Minibinder variants against a DUF2513 domain-containing protein from Pseudomonadota

Target sequence: MDNIDFFNRLTLTVFENLYSSFPTPVDVDVKKLAMDVIPQDAELDETWNSLQAAEDAIDFLAQEGFLTHKGTYLEGGTYMQARLTLKGLAILGSPASLDEKRTLIDGIRSALSGGAKGVGSELVKQLTQKAFAAAVAAGPALIAQLTK

Starting binder sequence: SEKLRKQSKKFMKNLPDADVILEIIDKPIKYHKNEIEKLKNSEDPDSEENVKKIEKHERILKSYLEAKPVAEELKKELEEEEAEKEKKNN

Here is the predicted structure of the unmutated complex.
Amino acid sequence: MDNIDFFNRLTLTVFENLYSSFPTPVDVDVKKLAMDVIPQDAELDETWNSLQAAEDAIDFLAQEGFLTHKGTYLEGGTYMQARLTLKGLAILGSPASLDEKRTLIDGIRSALSGGAKGVGSELVKQLTQKAFAAAVAAGPALIAQLTK
Amino acid sequence: SEKLRKQSKKFMKNLPDADVILEIIDKPIKYHKNEIEKLKNSEDPDSEENVKKIEKHERILKSYLEAKPVAEELKKELEEEEAEKEKKNN
């Protein structure tokens, strides 16, 4: 599994987890979520590298404004009181396309229903790209709508 | 295998609890054992392709089996630390 495919699958899993608990902040055991993404046939070194990268993925999503958290426990691997930001919530709750009733989060939940490992790489890529493209494009428009 | 042991200890120190350590090690062990059994019971277990698949699974399984005692040692240390913390707080 390449690093981008791992990141995309982990991102969708995290988004679904936090959307389901919103507005309640929850502790996120990132290494446990990563084990749902790591291939069953992964070599030991590959497994360790992916668990290391899982923390970097959460840090990136927080830096890009999708979620907040209050840090990690001293042991690491669990992010305290994680919750979607208004930006993250609005993006995931928006329609997947202009003329579609289904939201992006509905598509993510449907894709993940058989587990994060079983989703095709192209669908995972498309869903993740839609979320990030919406974040880039929709920020100013969402603010304008809220302030009219 | 000293390199493998050192690397395993480094990553396991950052795990949040003993149950996560078990999942990281025991799930792959179970998976590879099951895959080897399936291949040995397949229609053509001695084909060059299936022999190579069995050998790959056996190599990976060995790595996880070598890491398991390290994981069990760290789990025991984590549990002892939690027990002392409980006594101190009570």

All structures and changes in binding described here were predicted by computer, and none was measured experimentally.

1. The first mutant carried N14R in a binder loop, where Asn14 had only grazed target Glu75, Gly76 and Gly77. It was predicted to bind better than the starting design and was kept. Arg14 formed a salt bridge with target Glu55 and a hydrogen bond to the Glu75 backbone, which probably outweighed its closeness to the positive target Lys31.

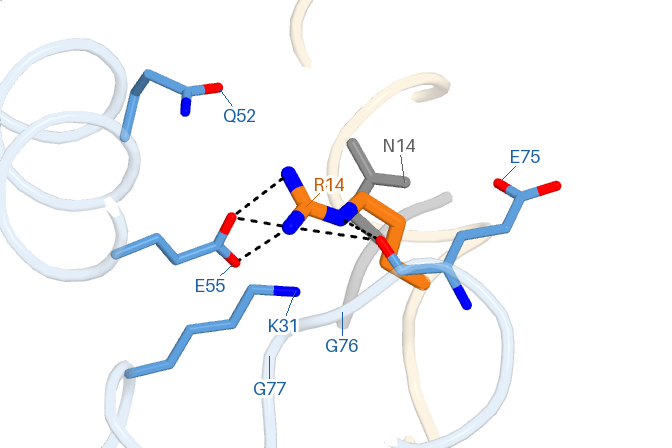
N14R near target Lys31, Glu55 and Glu75, with the old side chain gray, the new one orange and target residues blue. Each close-up shows one of several predicted models, with close polar atoms joined by dashes; the discussion ignores those that don't recur across predictions.

2. R59W, in the binder's third helix, replaced an arginine that formed a salt bridge with target Glu43. The mutant scored far below the best design so far and could not be placed reliably on the target. Tryptophan is bulky and uncharged, so the loss of that charge pair was a likely cause.

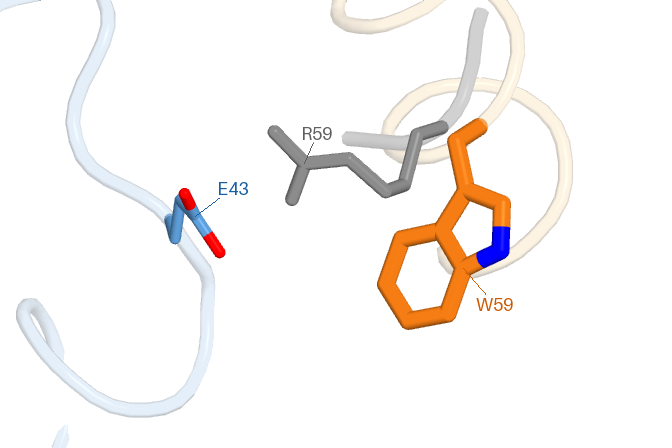
R59W beside target Glu43, with the mutant laid onto the earlier pose.

3. L4A shortened a first-helix leucine that rested against target Leu44. The predicted effect was neutral, and the replacement was not kept. Ala4 made no lasting contact, suggesting that the leucine had contributed little.

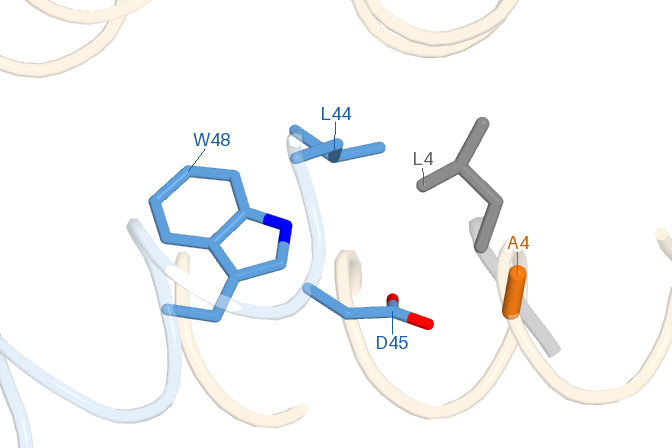
L4A near target Leu44, Asp45 and Trp48.

4. In the binder's second helix, H32R replaced a histidine lying against target Asp41. This mutant was inferior by the score, and its pose was uncertain. Although arginine might have been expected to suit an aspartate, the histidine ring may have fitted this spot better.

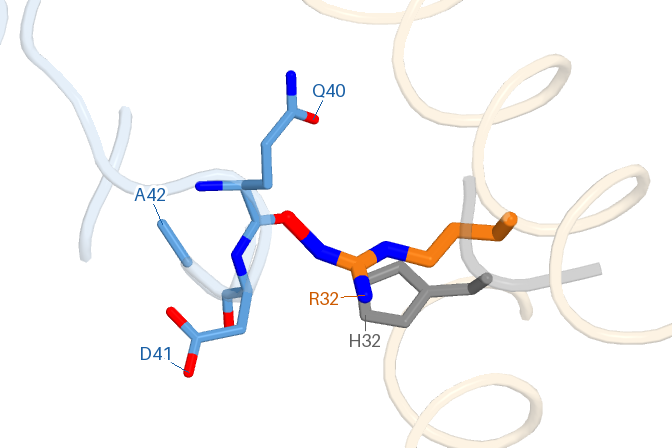
H32R near target Gln40, Asp41 and Ala42.

5. P16K changed a second-helix proline that only brushed target Thr78. The predicted effect was positive, and the mutant became the best design so far. Lys16 itself made only slight contact with target Leu74, but binder Val20 now met target Lys31. The benefit may have been indirect, through a backbone freed of proline's constraint.

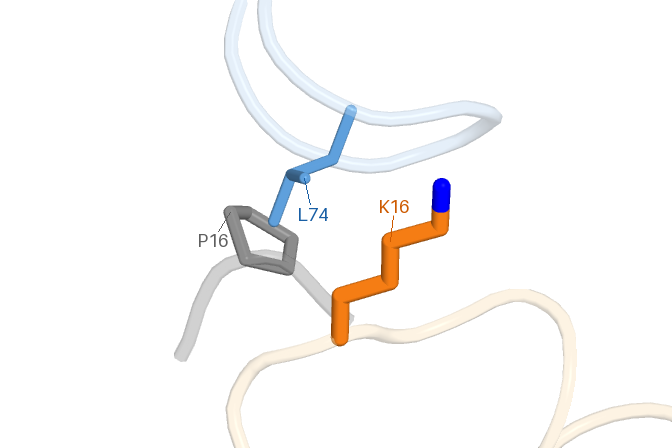
P16K near target Leu74, with the old binder laid onto the new pose.

6. L4Y, I24W and R59F were made together. Binder Leu4 had skimmed target Leu44 and Asp45, Ile24 had nestled against Met35, Trp48 and Leu51, and Arg59 had paired with Glu43. The mutant was predicted to bind far worse, with no dependable pose. Losing the salt bridge and crowding the hydrophobic patch were both plausible causes, but could not be separated.

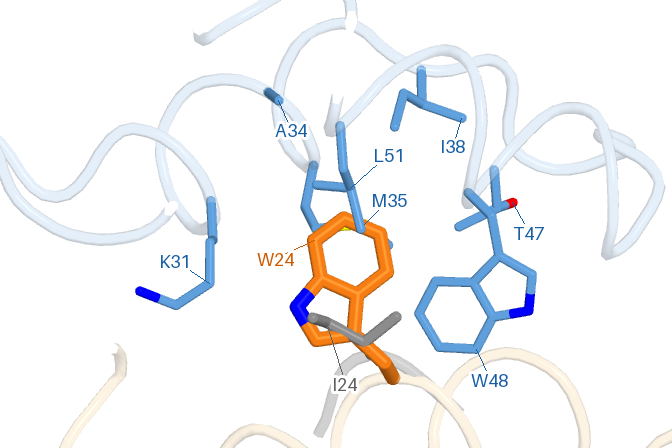
I24W among target Met35, Trp48 and Leu51, with the mutant laid onto the earlier pose.

7. Y64I replaced a third-helix tyrosine that lay against target Glu43 and Leu44 and hydrogen-bonded to Thr47 and the Ala42 backbone. The predicted effect was strongly negative, and the binder's placement became unreliable. Isoleucine has neither the ring's reach nor its hydroxyl, and the site probably needed that combination.

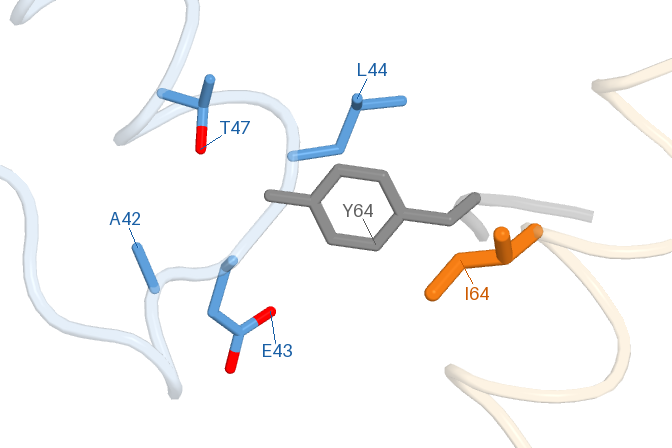
Y64I near target Ala42, Glu43, Leu44 and Thr47, with the mutant laid onto the earlier pose.

8. V20D put an acid in the second helix, where Val20 had leaned on target Lys31 and Lys32. The mutant scored below the best design so far. Asp20 made a salt bridge with Lys31, but lost the Lys32 contact and sat close to target Asp29. Repulsion and poorer nonpolar packing probably cost more than the new pair gave.

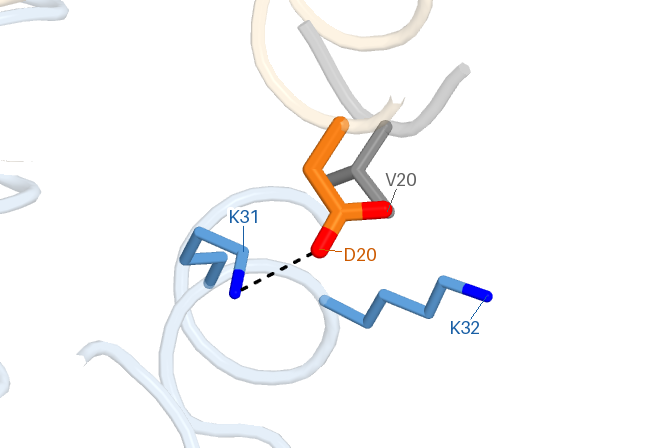
V20D beside target Lys31 and Lys32.

9. The next mutant combined F11R, Y31L and I60V. Binder Phe11 had covered target Trp48 and Leu51, Tyr31 had touched Gln40 and Asp41, and Ile60 had touched Glu43. It was far inferior by the score. Arg11 found no stable partner, Leu31 kept only Gln40, and Val60 met Asp41 and Glu43. Binder Gln7 and Ser8 also let go of target Trp48. Uncovering that ring may have been the main cost, though no replacement was isolated.

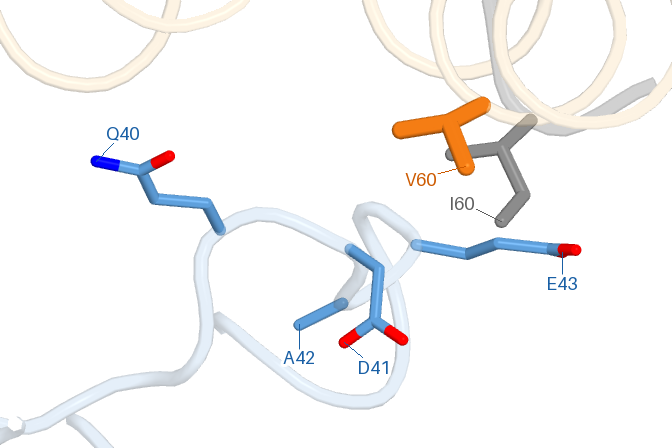
I60V near target Asp41 and Glu43.

10. Q7M replaced a first-helix glutamine that sat against target Trp48. The mutant was predicted to bind worse. Met7 left the ring and only brushed target Asp45 and Asn49, polar neighbors that probably suited an amide better.

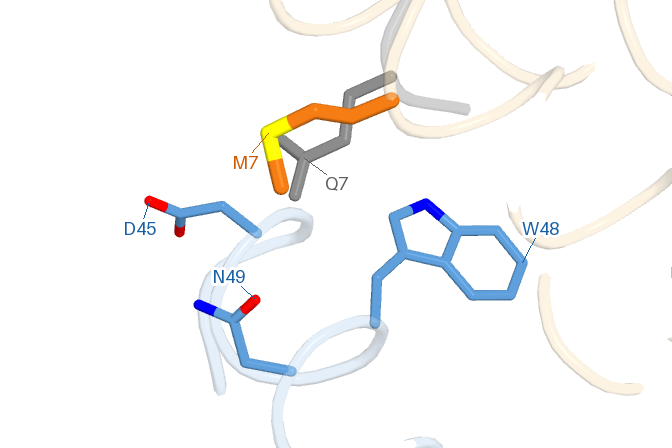
Q7M near target Asp45, Trp48 and Asn49.

11. L15W enlarged a second-helix leucine that touched target Lys31. The mutant scored about level with the best design so far and was not kept. Trp15 spread over target Lys31, Leu51, Glu55, Gly76 and Gly77 and hydrogen-bonded to Glu55. Binder Ile21 gained target Trp48, while binder Tyr31 lost Asp41. The contacts did not explain why the wider footprint brought no gain.

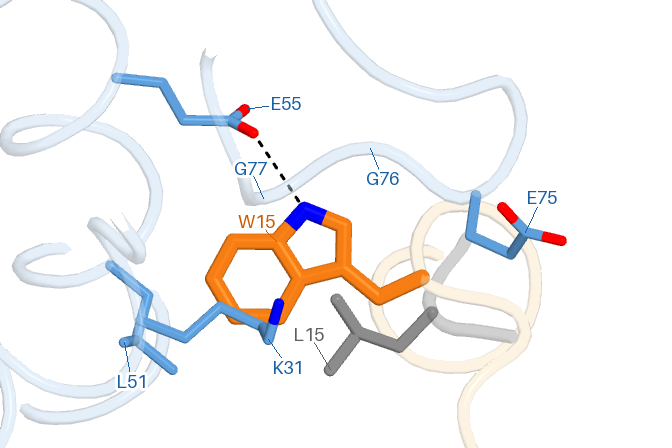
L15W among target Lys31, Leu51, Glu55, Gly76 and Gly77.

12. Q7V, M12W and H32N came together. Binder Gln7 and the loop residue Met12 had both rested on target Trp48, and His32 on Asp41. The predicted effect was negative. Val7 stayed on Trp48, Trp12 hardly reached it, and Asn32 hydrogen-bonded to the target Gln40 backbone. Binder Ser8 lost Trp48 and Tyr64 lost Glu43, so a looser fit at both sites may have been responsible.

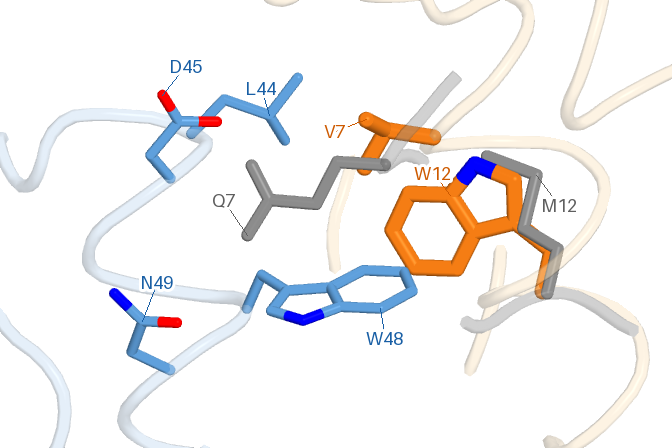
Q7V and M12W near target Asp45 and Trp48.

13. P28A replaced a second-helix proline that had no persistent contact with the target. The mutant was predicted to bind far better and became the best design so far. Ala28 made no steady contact either, but the pose shifted. Binder Lys10 hydrogen-bonded to target Gln52, Arg14 met Tyr73, and Asp17 met target Lys31. Arg14 gave up its Glu55 salt bridge, Ser8 its hydrogen bond to Trp48, and Met12 its contact with that ring. Proline disrupts helical hydrogen bonding, so alanine may have let the helix settle into a better-fitting shape.

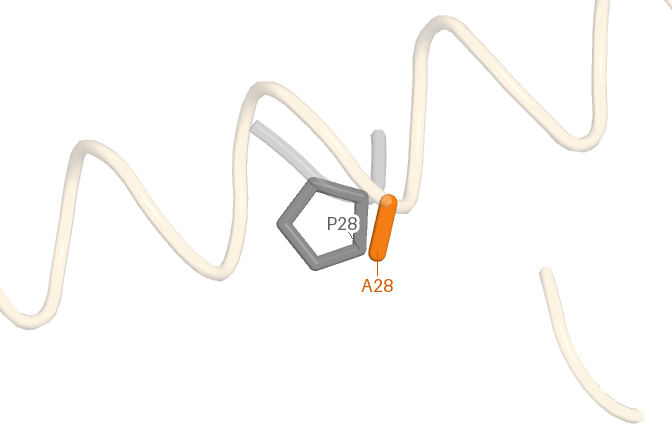
P28A, with no target residue close enough to be drawn.

14. S8V and F11Q in the first helix were combined with R14N, which restored the original loop residue. Binder Ser8 had touched target Trp48, and Phe11 had covered Trp48, Leu51 and Gln52. Arg14 had contacted Tyr73 and hydrogen-bonded to Thr78 while lying near target Lys31. The mutant was superior by the score, and all three replacements were carried forward. Val8 rested on Trp48, while Gln11 touched Leu51 and hydrogen-bonded to target Lys31 and Gln52. Asn14 lay against Tyr73 and Leu74 and bonded to the Tyr73 backbone. Binder Gln7 also gained a hydrogen bond to target Asp45, although Asp17 lost a salt bridge with Lys31. Arg14 may have become dispensable once it had left Glu55, but no single replacement could be credited.

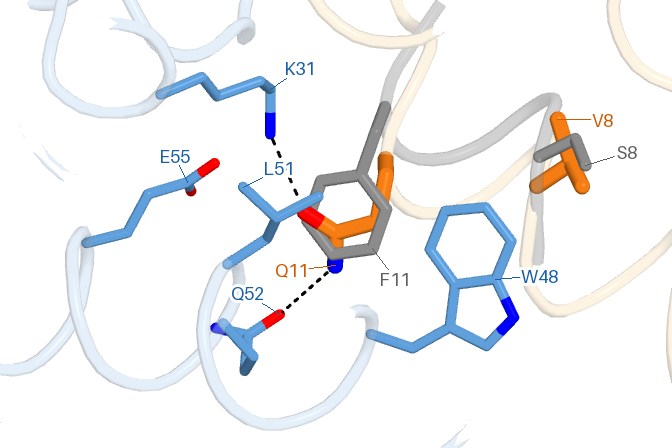
F11Q and S8V near target Lys31, Trp48, Leu51 and Gln52.

15. K13Q neutralized a binder loop lysine that lay along target Glu75 and Gly76. The mutant scored below the best design so far. Gln13 kept only Glu75, and hydrogen bonds from binder Gln11 to target Gln52 and from Asn14 to Tyr73 disappeared. Lysine's length and charge may have held the loop in place beside the glutamate.

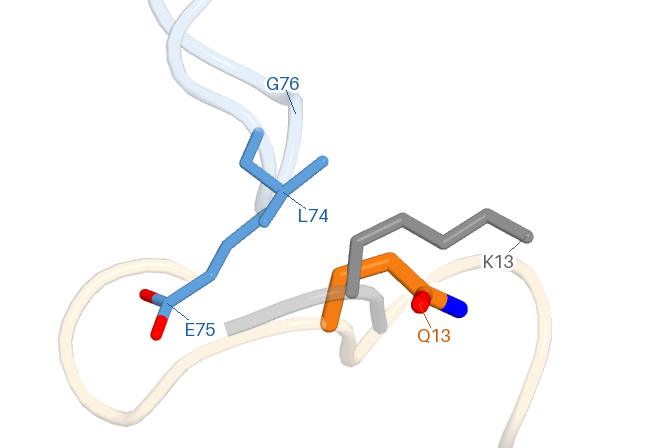
K13Q near target Glu75 and Gly76.

16. I24N made a second-helix position polar where Ile24 had contacted target Met35 and Leu51. The predicted effect was negative. Asn24 kept Met35 and hydrogen-bonded to target Trp48, but lost Leu51. Hydrogen bonds from binder Gln7 to Trp48 and Gln11 to target Lys31 also went. The new bond apparently could not make up for a well-fitted hydrophobic side chain.

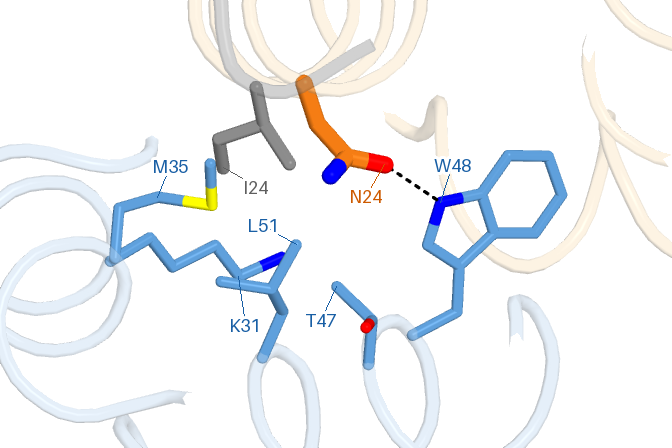
I24N among target Met35, Trp48 and Leu51.

17. D17E, Y31N and R59K formed the next mutant. Binder Asp17 had touched target Lys31 and Gly76 and bonded to the Gly77 backbone, Tyr31 had lain against Gln40 and Asp41, and Arg59 had paired with Glu43. It was inferior by the score. Glu17 gained a salt bridge with target Lys31 but approached Glu55, Asn31 scarcely reached Gln40, and binder Lys13 and Lys16 lost contacts. Lys59 preserved the Glu43 bridge, so the cost may have come from charge repulsion or the missing tyrosine ring.

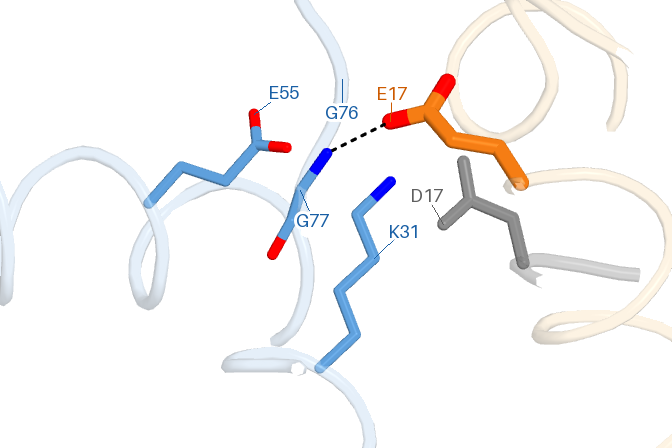
D17E near target Lys31, Glu55, Gly76 and Gly77.

18. V8N, D17Q and V20P were introduced together. Binder Val8 had rested on target Trp48, Asp17 had contacted Lys31, Gly76 and Gly77, and Val20 had met Lys31 and Lys32. The mutant was predicted to bind far worse. The pose moved, leaving Asn8 only faintly touching Leu44 and Trp48, Gln17 hydrogen-bonded to Glu55, and Pro20 on Lys31 alone. Binder Gln7 lost its hold on target Asp45 and Trp48. A proline distorting the helix and a weaker grip on Trp48 were both possible causes.

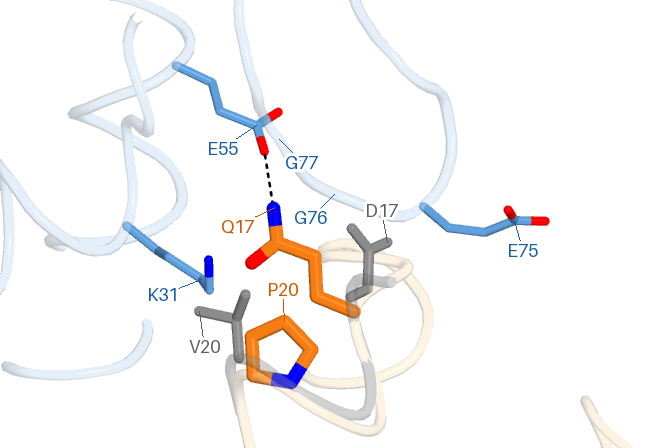
D17Q and V20P near target Lys31, Glu55 and Gly77, with the old binder laid onto the new pose.

19. K3S accompanied R59Y and Y64D. Binder Lys3 had grazed target Asp45, Arg59 had paired with Glu43, and Tyr64 had engaged Ala42, Glu43, Leu44 and Thr47. The mutant scored far below the best design so far. Ser3 and Tyr59 held no steady contacts, Asp64 only skimmed Leu44, and binder Gln7 and Gln11 lost hydrogen bonds. The result agreed with the earlier single replacements at positions 59 and 64.

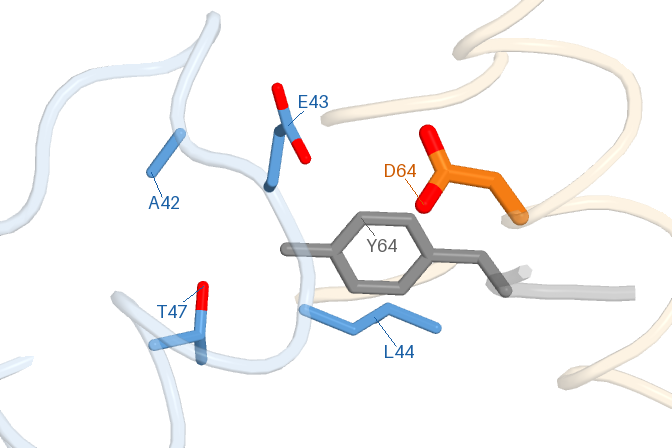
Y64D near target Ala42, Glu43, Leu44 and Thr47.

The best design overall was mutant 14, which differed from the start by S8V, F11Q, P16K and P28A. It was predicted to bind far better than the start, and its interface was modelled with confidence.

Final binder sequence: SEKLRKQVKKQMKNLKDADVILEIIDKAIKYHKNEIEKLKNSEDPDSEENVKKIEKHERILKSYLEAKPVAEELKKELEEEEAEKEKKNN

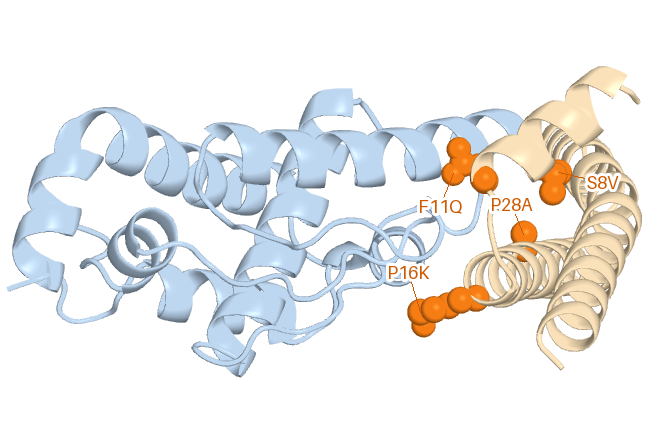
The final complex, with the target pale blue, the binder pale orange and side chains that differ from the start as orange spheres.

Against the target stretch from Gln40 to Thr47, the predictions favored a positive side chain at binder position 59 to pair with Glu43, and a tyrosine at 64 for both packing and hydrogen bonds. Binder His32 was also worth keeping, as was probably Tyr31. Around target Met35, Trp48 and Leu51, they favored a medium-sized hydrophobic residue at binder position 24 and glutamine at 7, with Val8 and Gln11 supported only as part of a combination. Along target Lys31, Lys32 and the loop from Tyr73 to Thr78, they favored binder Val20 and Lys13, while Asn14 and Asp17 supplied hydrogen bonds to the target backbone.

The predictions disfavored aromatic residues at binder position 59, smaller side chains at 64, a polar residue at 24, and an acid at 20 near target Asp29. They also favored replacing the second-helix prolines at 16 and 28, even though those residues had little or no contact with the target.